# Side-chain substitutions in a nanobody directed at a bacterial cupin

A surface made of β-strands and short loops poses a problem of mixed chemistry. The chosen site on the target, a bacterial cupin type-2 domain-containing protein, placed a tryptophan and a methionine among small polar residues, an arginine and an aspartate. A binder had to cover the nonpolar groups while accommodating charges and exposed backbone close by.

Target sequence: MRSILTSRVVGATGSVNFIDLTVVPSGSDIGVHTHADDNEEIYVVVSGTATMMVDGRRIAVSAGDVVVNRPGGTHGLWNTGAEELRLVVIEVPVGARGRAGS

Starting nanobody (VHH) sequence: EVQLVESGGGLVQPGGSLRLSCAASGSTSNTFRSAWYRQAPGKGRELVAGISDGGSTDYADSVKGRFTISRDNAKNTLYLQMNSLRPEDTAVYYCAFFKIYGGNSPGGTYWGQGTLVTVSS

Co-folded model of the target and the binder:
């Protein structure tokens, strides 16, 4: 069961792909995925708690935390708390990274 | 994929007890948390109790002291012991496994079908 709600901010500049307000109910997740290497994604936790996986590392996040998901990285988020999770998701374009990382 | 099957629900009088089981089949590797949720008619699904891969437990305030979550890793089974049941505990109870990505298994939250608990005099 995945019932998330997303509201996109109108009027974003040309330097930002999108800004979304996202509500994740308790027990729901944003699923694990790998990003293209031409953008990065910023998660700003507004309220609630969650467990994230960021490039193989499991981290706990709570209100006030900011997580930057690097270009080409893999991440996921689960609301493992009792309350709804509210976050802002910002995607910013970056130059393509066509070469293998170190 | 993990498949989850709940059992142990039924009709019970106030003050009674039930033990719910959630049998997991398929791969349970990379599960970092298991939990019980419940959904009463006309309400949203709410967290009841959780247990981490390290064994730490957490409970909703409404069930603390009455419900106990536990896990038997040898049997791949999650339990919820429910004591001192009240009419307000009437709901469909679901188990959930929270998995991170690993091997051929995608990450995410995996749910059982639910088992009905009715507390009525």
């Amino acid at each position: 069961m995945r019932s998330i709600l997303t509201s996109r901010v109108v009027g974003a500049t040309g330097s930002v792909n999108f800004i979304d307000l996202t509500v994740v109910p308790s027990g729901s997740d944003i699923g694990v995925h790998t990003h293209a290497d031409d953008n990065e994604e910023i998660y700003v936790v507004v309220s609630g708690t969650a467990t994230m996986m960021v490039d193989g590392r499991r981290i706990a996040v709570s209100a006030g935390d900011v997580v930057v998901n690097r270009p080409g990285g893999t991440h996921g988020l689960w609301n493992t708390g009792a309350e709804e999770l509210r976050l802002v998701v910002i995607e910013v374009p970056v130059g393509a990274r066509g070469r293998a990382g170190s | 994929e993990v498949q989850l099957v709940e059992s142990g629900g039924g009709l019970v009088q106030p003050g009674g007890s039930l033990r719910l089981s959630c049998a997991a089949s398929g791969s349970t590797s990379n599960t970092f948390r298991s939990a019980w949720y419940r959904q009463a008619p006309g309400k949203g699904r709410e967290l009841v109790a959780g247990i981490s891969d390290g064994g730490s437990t957490d409970y909703a305030d409404s069930v603390k002291g009455r419900f106990t979550i536990s896990r038997d890793n040898a049997k791949n089974t999650l339990y919820l012991q429910m004591n001192s049941l009240r009419p307000e505990d009437t709901a469909v109870y679901y188990c959930a496994f929270f998995k991170i990505y690993g091997g051929n298994s995608p990450g995410g939250t995996y749910w059982g079908q639910g088992t009905l608990v009715t507390v009525s005099s």

All structures and effects on binding were computed from modelled interfaces, and none was measured. Residues were numbered sequentially along each chain, without an antibody numbering scheme. Every mutation was made in the nanobody, and each step was compared with the parent, the best design up to that point.

## CDR1, CDR2 and CDR3 around target R58 and T80

The first step was R33→F in CDR1. The arginine lay against target T80 and hydrogen-bonded to its backbone. The mutation registered as a downgrade to predicted binding. The variant could not be placed on the target with confidence, so it was unclear whether the lost hydrogen bond or the fit of a rigid phenyl ring mattered more.

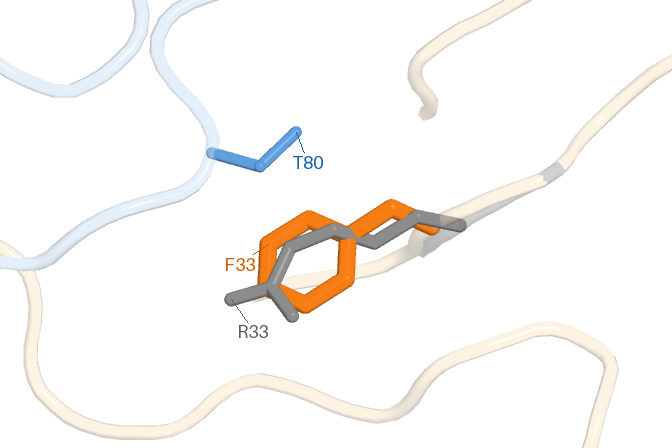
R33→F beside target T80, with the old side chain in gray, the new one in orange and target residues in blue. The close-ups each come from a single predicted structure, whose polar contacts are dashed; some don't hold up in repeat predictions, and the text doesn't count them.

R33→E reversed the charge at the same position, again replacing the arginine that touched target T80. Once it was made, the modelled interaction was undermined. No reliable binding geometry emerged. A carboxylate cannot donate a hydrogen bond and is costly to shield from water, which may have made it a poor neighbor for T80.

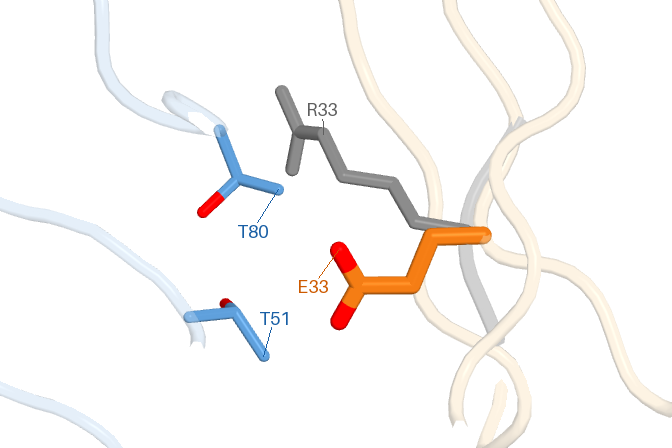
R33→E laid onto the parent's pose, with target T51 and T80.

In CDR2, D53→L replaced an aspartate that formed a salt bridge with target R58. The computed verdict was reduced binding. The leucine's contacts could not be assigned reliably, but a hydrocarbon of similar size offers no counter-charge, so loss of the ion pair was the likely cause.

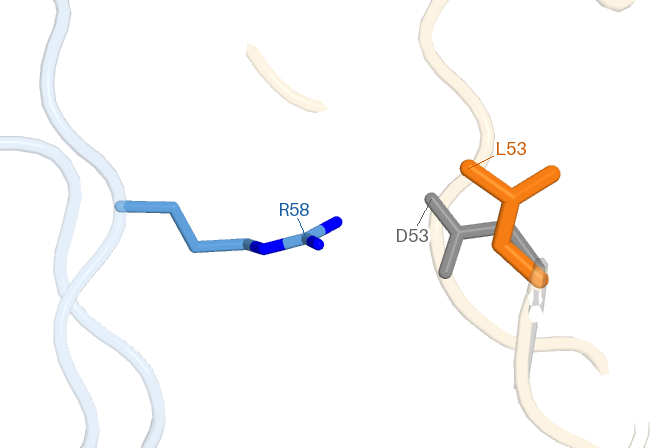
D53→L beside target R58.

F32→Y added a hydroxyl to the CDR1 ring that rested against target T51, R58, W78 and T80. Relative to the parent, predicted affinity was lowered. The pose became uncertain. A ring with such close neighbors may have had neither room nor a hydrogen-bonding partner for the extra oxygen.

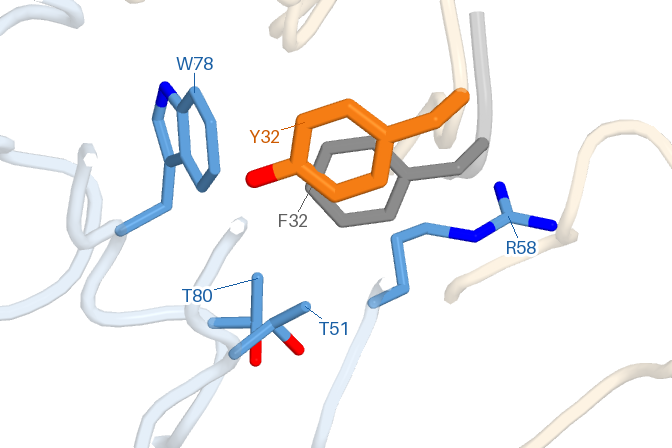
F32→Y among target T51, R58, W78 and T80.

F98→T altered a CDR3 phenylalanine that covered target G27, W78 and T80. Incorporating it reduced predicted affinity. The model settled on no dependable arrangement, and a short, polar threonine probably could not span the surface that the ring had covered.

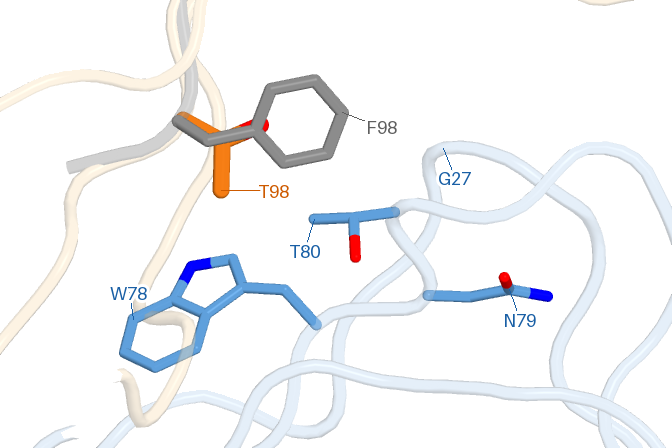
F98→T laid onto the parent's pose, with target G27, W78, N79 and T80.

R33→L/D53→S replaced both the arginine bonded to the backbone of target T80 and the aspartate paired with target R58. Following these mutations, the complex showed impaired binding in the prediction. Its geometry was unresolved. Neither new side chain could reproduce the original polar interaction, although their separate effects remained unknown.

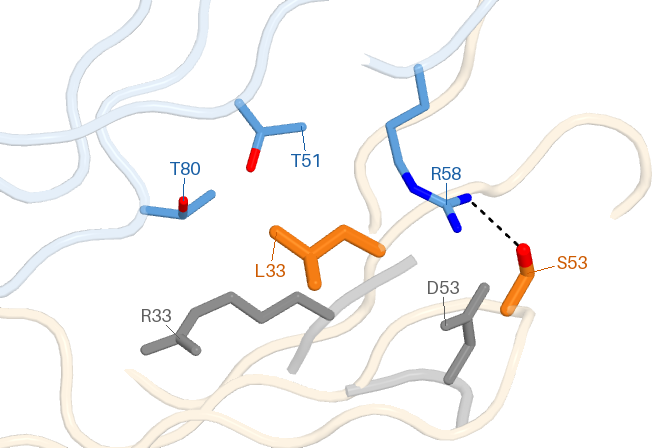
R33→L/D53→S with target T51, R58 and T80.

## CDR3 beside target G27 and D29

T109→Y changed a CDR3 threonine that hydrogen-bonded to target D29 and to the backbone of target G27. It amounted to a downgrade to predicted binding. No trustworthy pose was obtained. Tyrosine retains a hydroxyl but holds it much farther out, on a ring that was probably too large for this position.

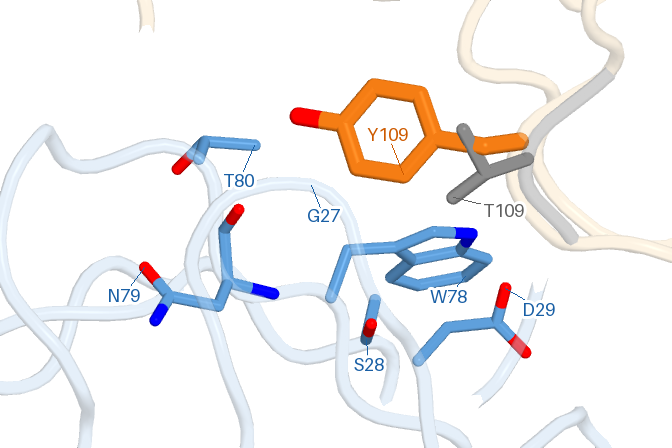
T109→Y laid onto the parent's pose, with target G27, S28, D29 and W78 among the residues shown.

T109→V exchanged the hydroxyl of that threonine, the partner of target G27 and D29, for a methyl group. Once it was made, the modelled interaction was greatly strengthened, and the variant became the parent. Valine made van der Waals contact with both target residues in place of the hydrogen bonds. Together with the tyrosine result, this suggested that a compact, β-branched shape mattered more than a hydroxyl. Interfacial hydrogen bonds replace bonds to water and can contribute little overall, though the contacts alone did not explain so large a gain.

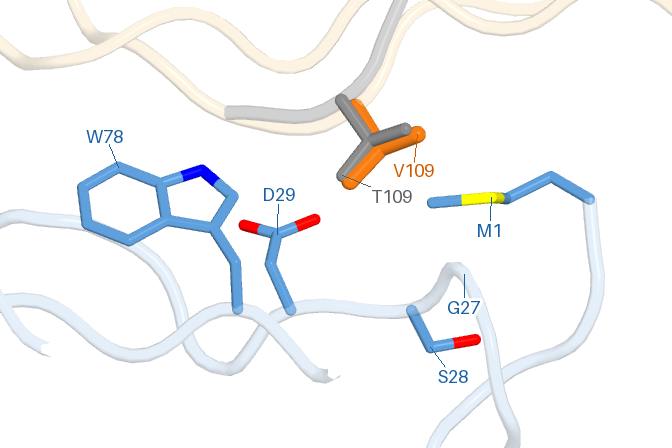
T109→V with target M1, G27, S28, D29 and W78.

## The surface around target M53 and W78

R33→H/I100→F changed the CDR1 arginine at target T80 together with a CDR3 isoleucine that touched target M53 and W78. The computed verdict was improved binding, and both mutations were carried forward. Nanobody H33 stayed against T80 without the hydrogen bond, while F100 kept the isoleucine's partners and also reached target T51 and R58. Nanobody V109 lost contact with target G27. The broader coverage by the phenyl ring was a plausible source of the gain, but neither mutation was tested alone. The result did indicate that a design could rank higher without the arginine's hydrogen bond.

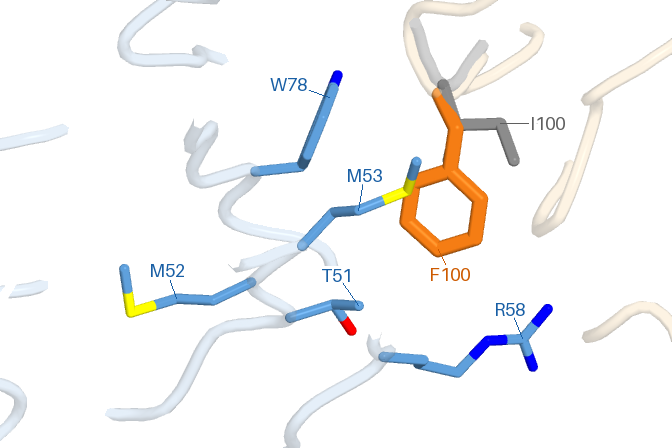
I100→F with target T51, M52, M53, R58 and W78.

F32→L/G108→R replaced the ring seated among target T51, R58, W78 and T80, along with a CDR3 glycine whose backbone hydrogen-bonded to W78. Relative to the parent, predicted affinity was sharply lowered. The complex could not be modelled with confidence. Leucine lacks the flat aromatic face, and arginine adds bulk and charge where there had been no side chain, so either could have been responsible.

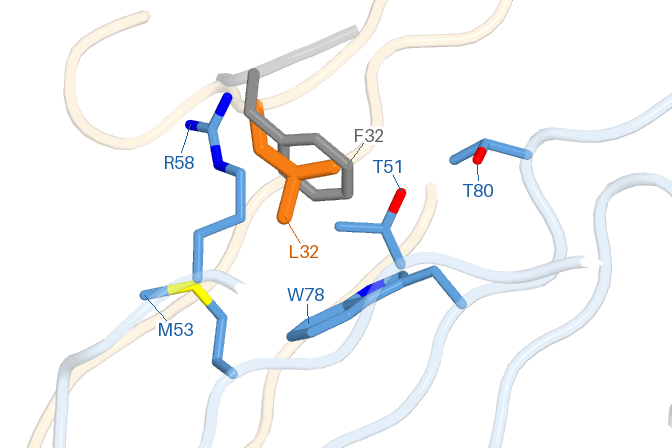
F32→L among target T51, M53, R58, W78 and T80.

Y101→P altered a CDR3 tyrosine that had touched target V32 in the starting design. In the current parent it lay against target M53, T74 and H75 and hydrogen-bonded to the backbones of M53 and T74. Incorporating the proline boosted predicted affinity, and it was retained. P101 gave up those hydrogen bonds and nestled against target V32, M53 and W78. Its small nonpolar ring probably suited these hydrophobic neighbors, and its restricted backbone may also have steadied the loop.

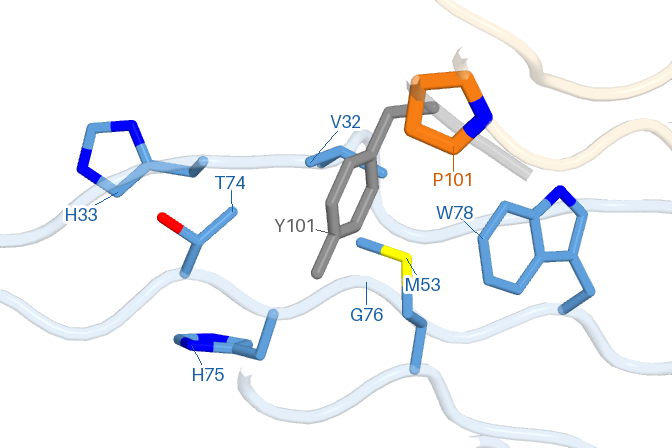
Y101→P with target V32, M53, T74, H75 and W78 among the residues shown.

F32→W/F98→Q changed two phenylalanines that both touched target W78 and T80, the first also contacting T51 and R58 and the second G27. Following these mutations, the complex showed severely impaired binding in the prediction. No credible pose remained. The larger indole may have crowded one position while the polar amide covered the other poorly, but the two effects could not be separated.

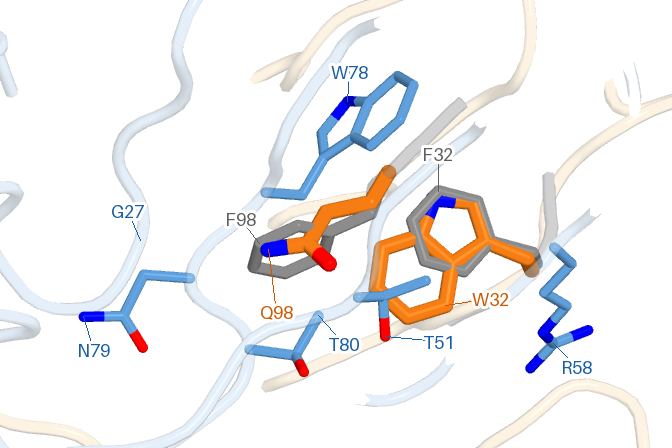
F32→W/F98→Q laid onto the parent's pose, with target G27, T51, R58, W78, N79 and T80.

P101→D replaced the proline lying against target V32, M53 and W78. It proved a major downgrade to predicted binding. The aspartate touched only V32. A charge beside nonpolar side chains, the lost contact with M53 and W78, and a more flexible backbone could all have contributed.

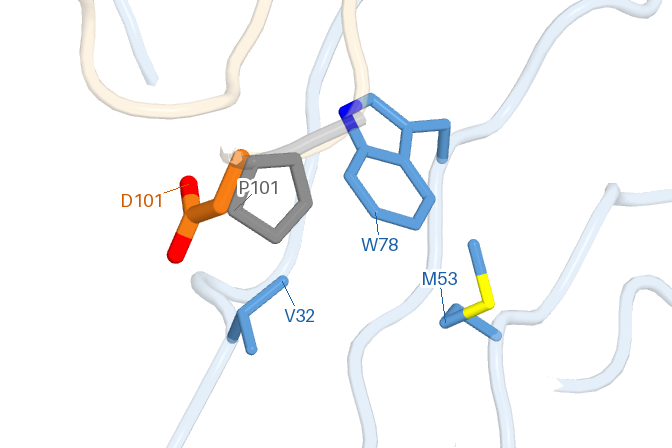
P101→D with target V32, M53 and W78.

G108→E put an acidic side chain on the glycine whose backbone bonded to target W78. Once it was made, the modelled interaction was badly undermined. E108 only grazed W78, and its backbone hydrogen bond was gone, as was another that nanobody K99 made to W78 in the parent. The effect on a second residue suggested that the loop had shifted, perhaps because its close approach required the small size or conformational freedom of glycine.

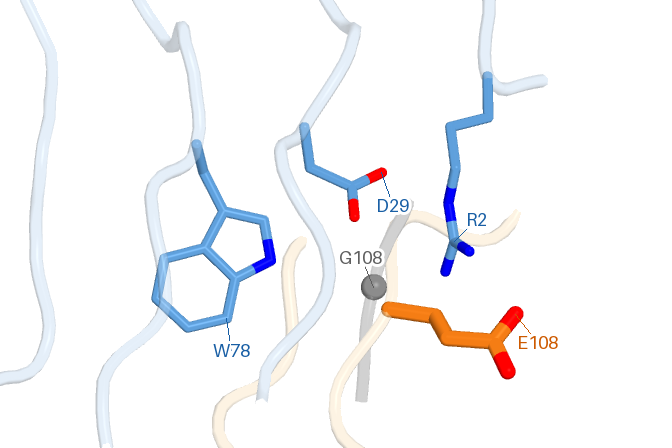
G108→E with target R2, D29 and W78.

D53→I/F98→N replaced the aspartate paired with target R58 and the ring covering target G27, W78 and T80. The computed verdict was greatly reduced binding. Nanobody I53 scarcely reached R58, and N98 kept only W78. Elsewhere in the nanobody, F32 lost target T80, P101 lost target W78, and K99 lost its backbone bond to W78. The interface appeared to have loosened broadly. This agreed with the earlier single mutations at both positions, without showing which dominated here.

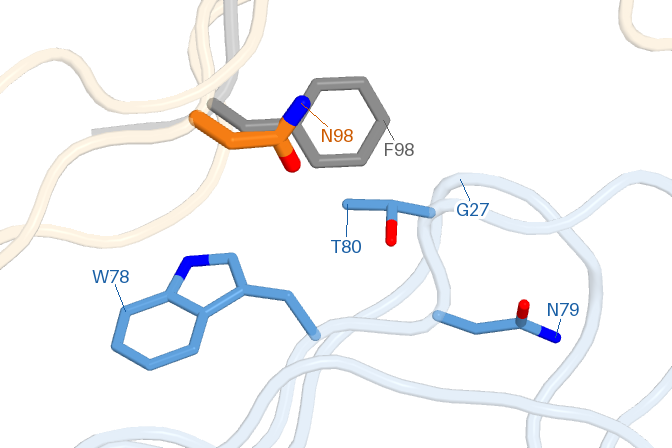
F98→N with target G27, W78, N79 and T80.

F32→D substituted a carboxylate for the ring that contacted target T51, R58, W78 and T80. Relative to the parent, predicted affinity was markedly lowered. D32 formed a salt bridge with R58 but touched none of the other former partners. Nanobody K99 and G108 both lost their backbone bonds to W78, and P101 lost target M53. The new ion pair apparently could not replace a ring that fitted this surface and may have helped position CDR3.

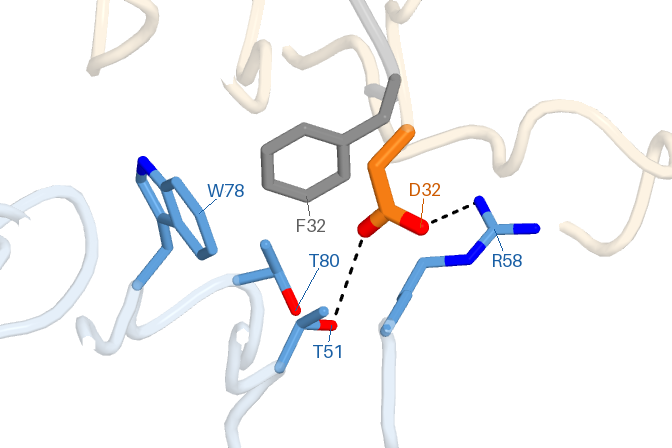
F32→D among target T51, R58, W78 and T80.

F100→Y/G108→L added a hydroxyl to the ring lying on target T51, M53, R58 and W78, and a branched side chain to the glycine bonded to W78. Incorporating the pair reduced predicted affinity substantially. Y100 kept only M53 and W78, while L108 made marginal contact with W78 and no hydrogen bond. Nanobody K99 also lost its bond to W78, F32 lost target T80, and V109 lost target D29. The resemblance to G108→E suggested that a side chain at position 108 was disruptive whether charged or not, but the tyrosine's share was undetermined.

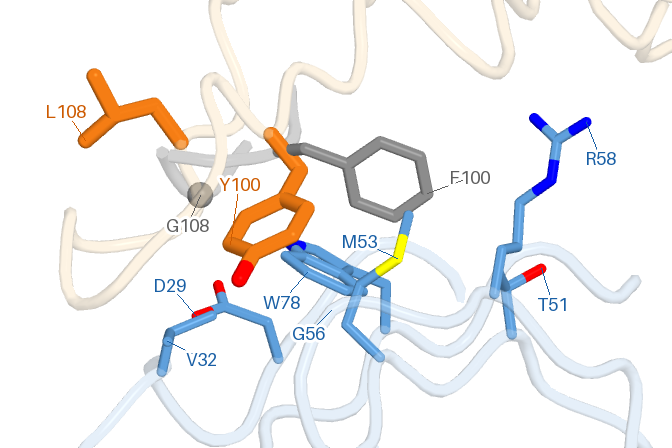
F100→Y/G108→L with target D29, T51, M53, R58 and W78 among the residues shown.

## The interface as a whole

The best design carried R33→H/I100→F/Y101→P/T109→V. Its interface was modelled with confidence, and its predicted binding was far better than that of the starting nanobody.

Final sequence: EVQLVESGGGLVQPGGSLRLSCAASGSTSNTFHSAWYRQAPGKGRELVAGISDGGSTDYADSVKGRFTISRDNAKNTLYLQMNSLRPEDTAVYYCAFFKFPGGNSPGGVYWGQGTLVTVSS

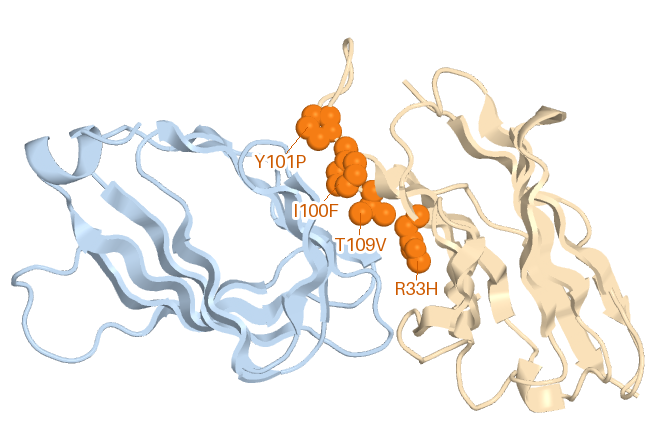
The final complex, with the target in pale blue, the nanobody in pale orange and side chains that differ from the start as orange spheres.

The predictions favored a close-fitting, largely nonpolar cover around target W78, supplied by nanobody F32, F98, F100 and P101. Phenylalanine was preferred to every alternative tried at positions 32 and 98. Proline suited position 101, beside target V32 and M53, and valine suited position 109, beside target D29. Phenylalanine at 100 and histidine at 33 were supported only as a pair.

The polar features worth keeping were the salt bridge from nanobody D53 to target R58 and the backbone hydrogen bonds from K99 and G108 to target W78, with glycine preferred at 108. Framework residues completed the interface but were never varied: Y37 met target S26 and G27, L47 met target A82, and W111 met target M1 and G27.

The predictions argued against acidic residues at nanobody positions 32, 33 and 101, a lone phenylalanine substitution at 33, small polar residues at 98, a large ring at 109, added side chains at 108, and loss of the charge at 53. Around target W78, they favored fit and nonpolar coverage over additional side-chain hydrogen bonds or ion pairs.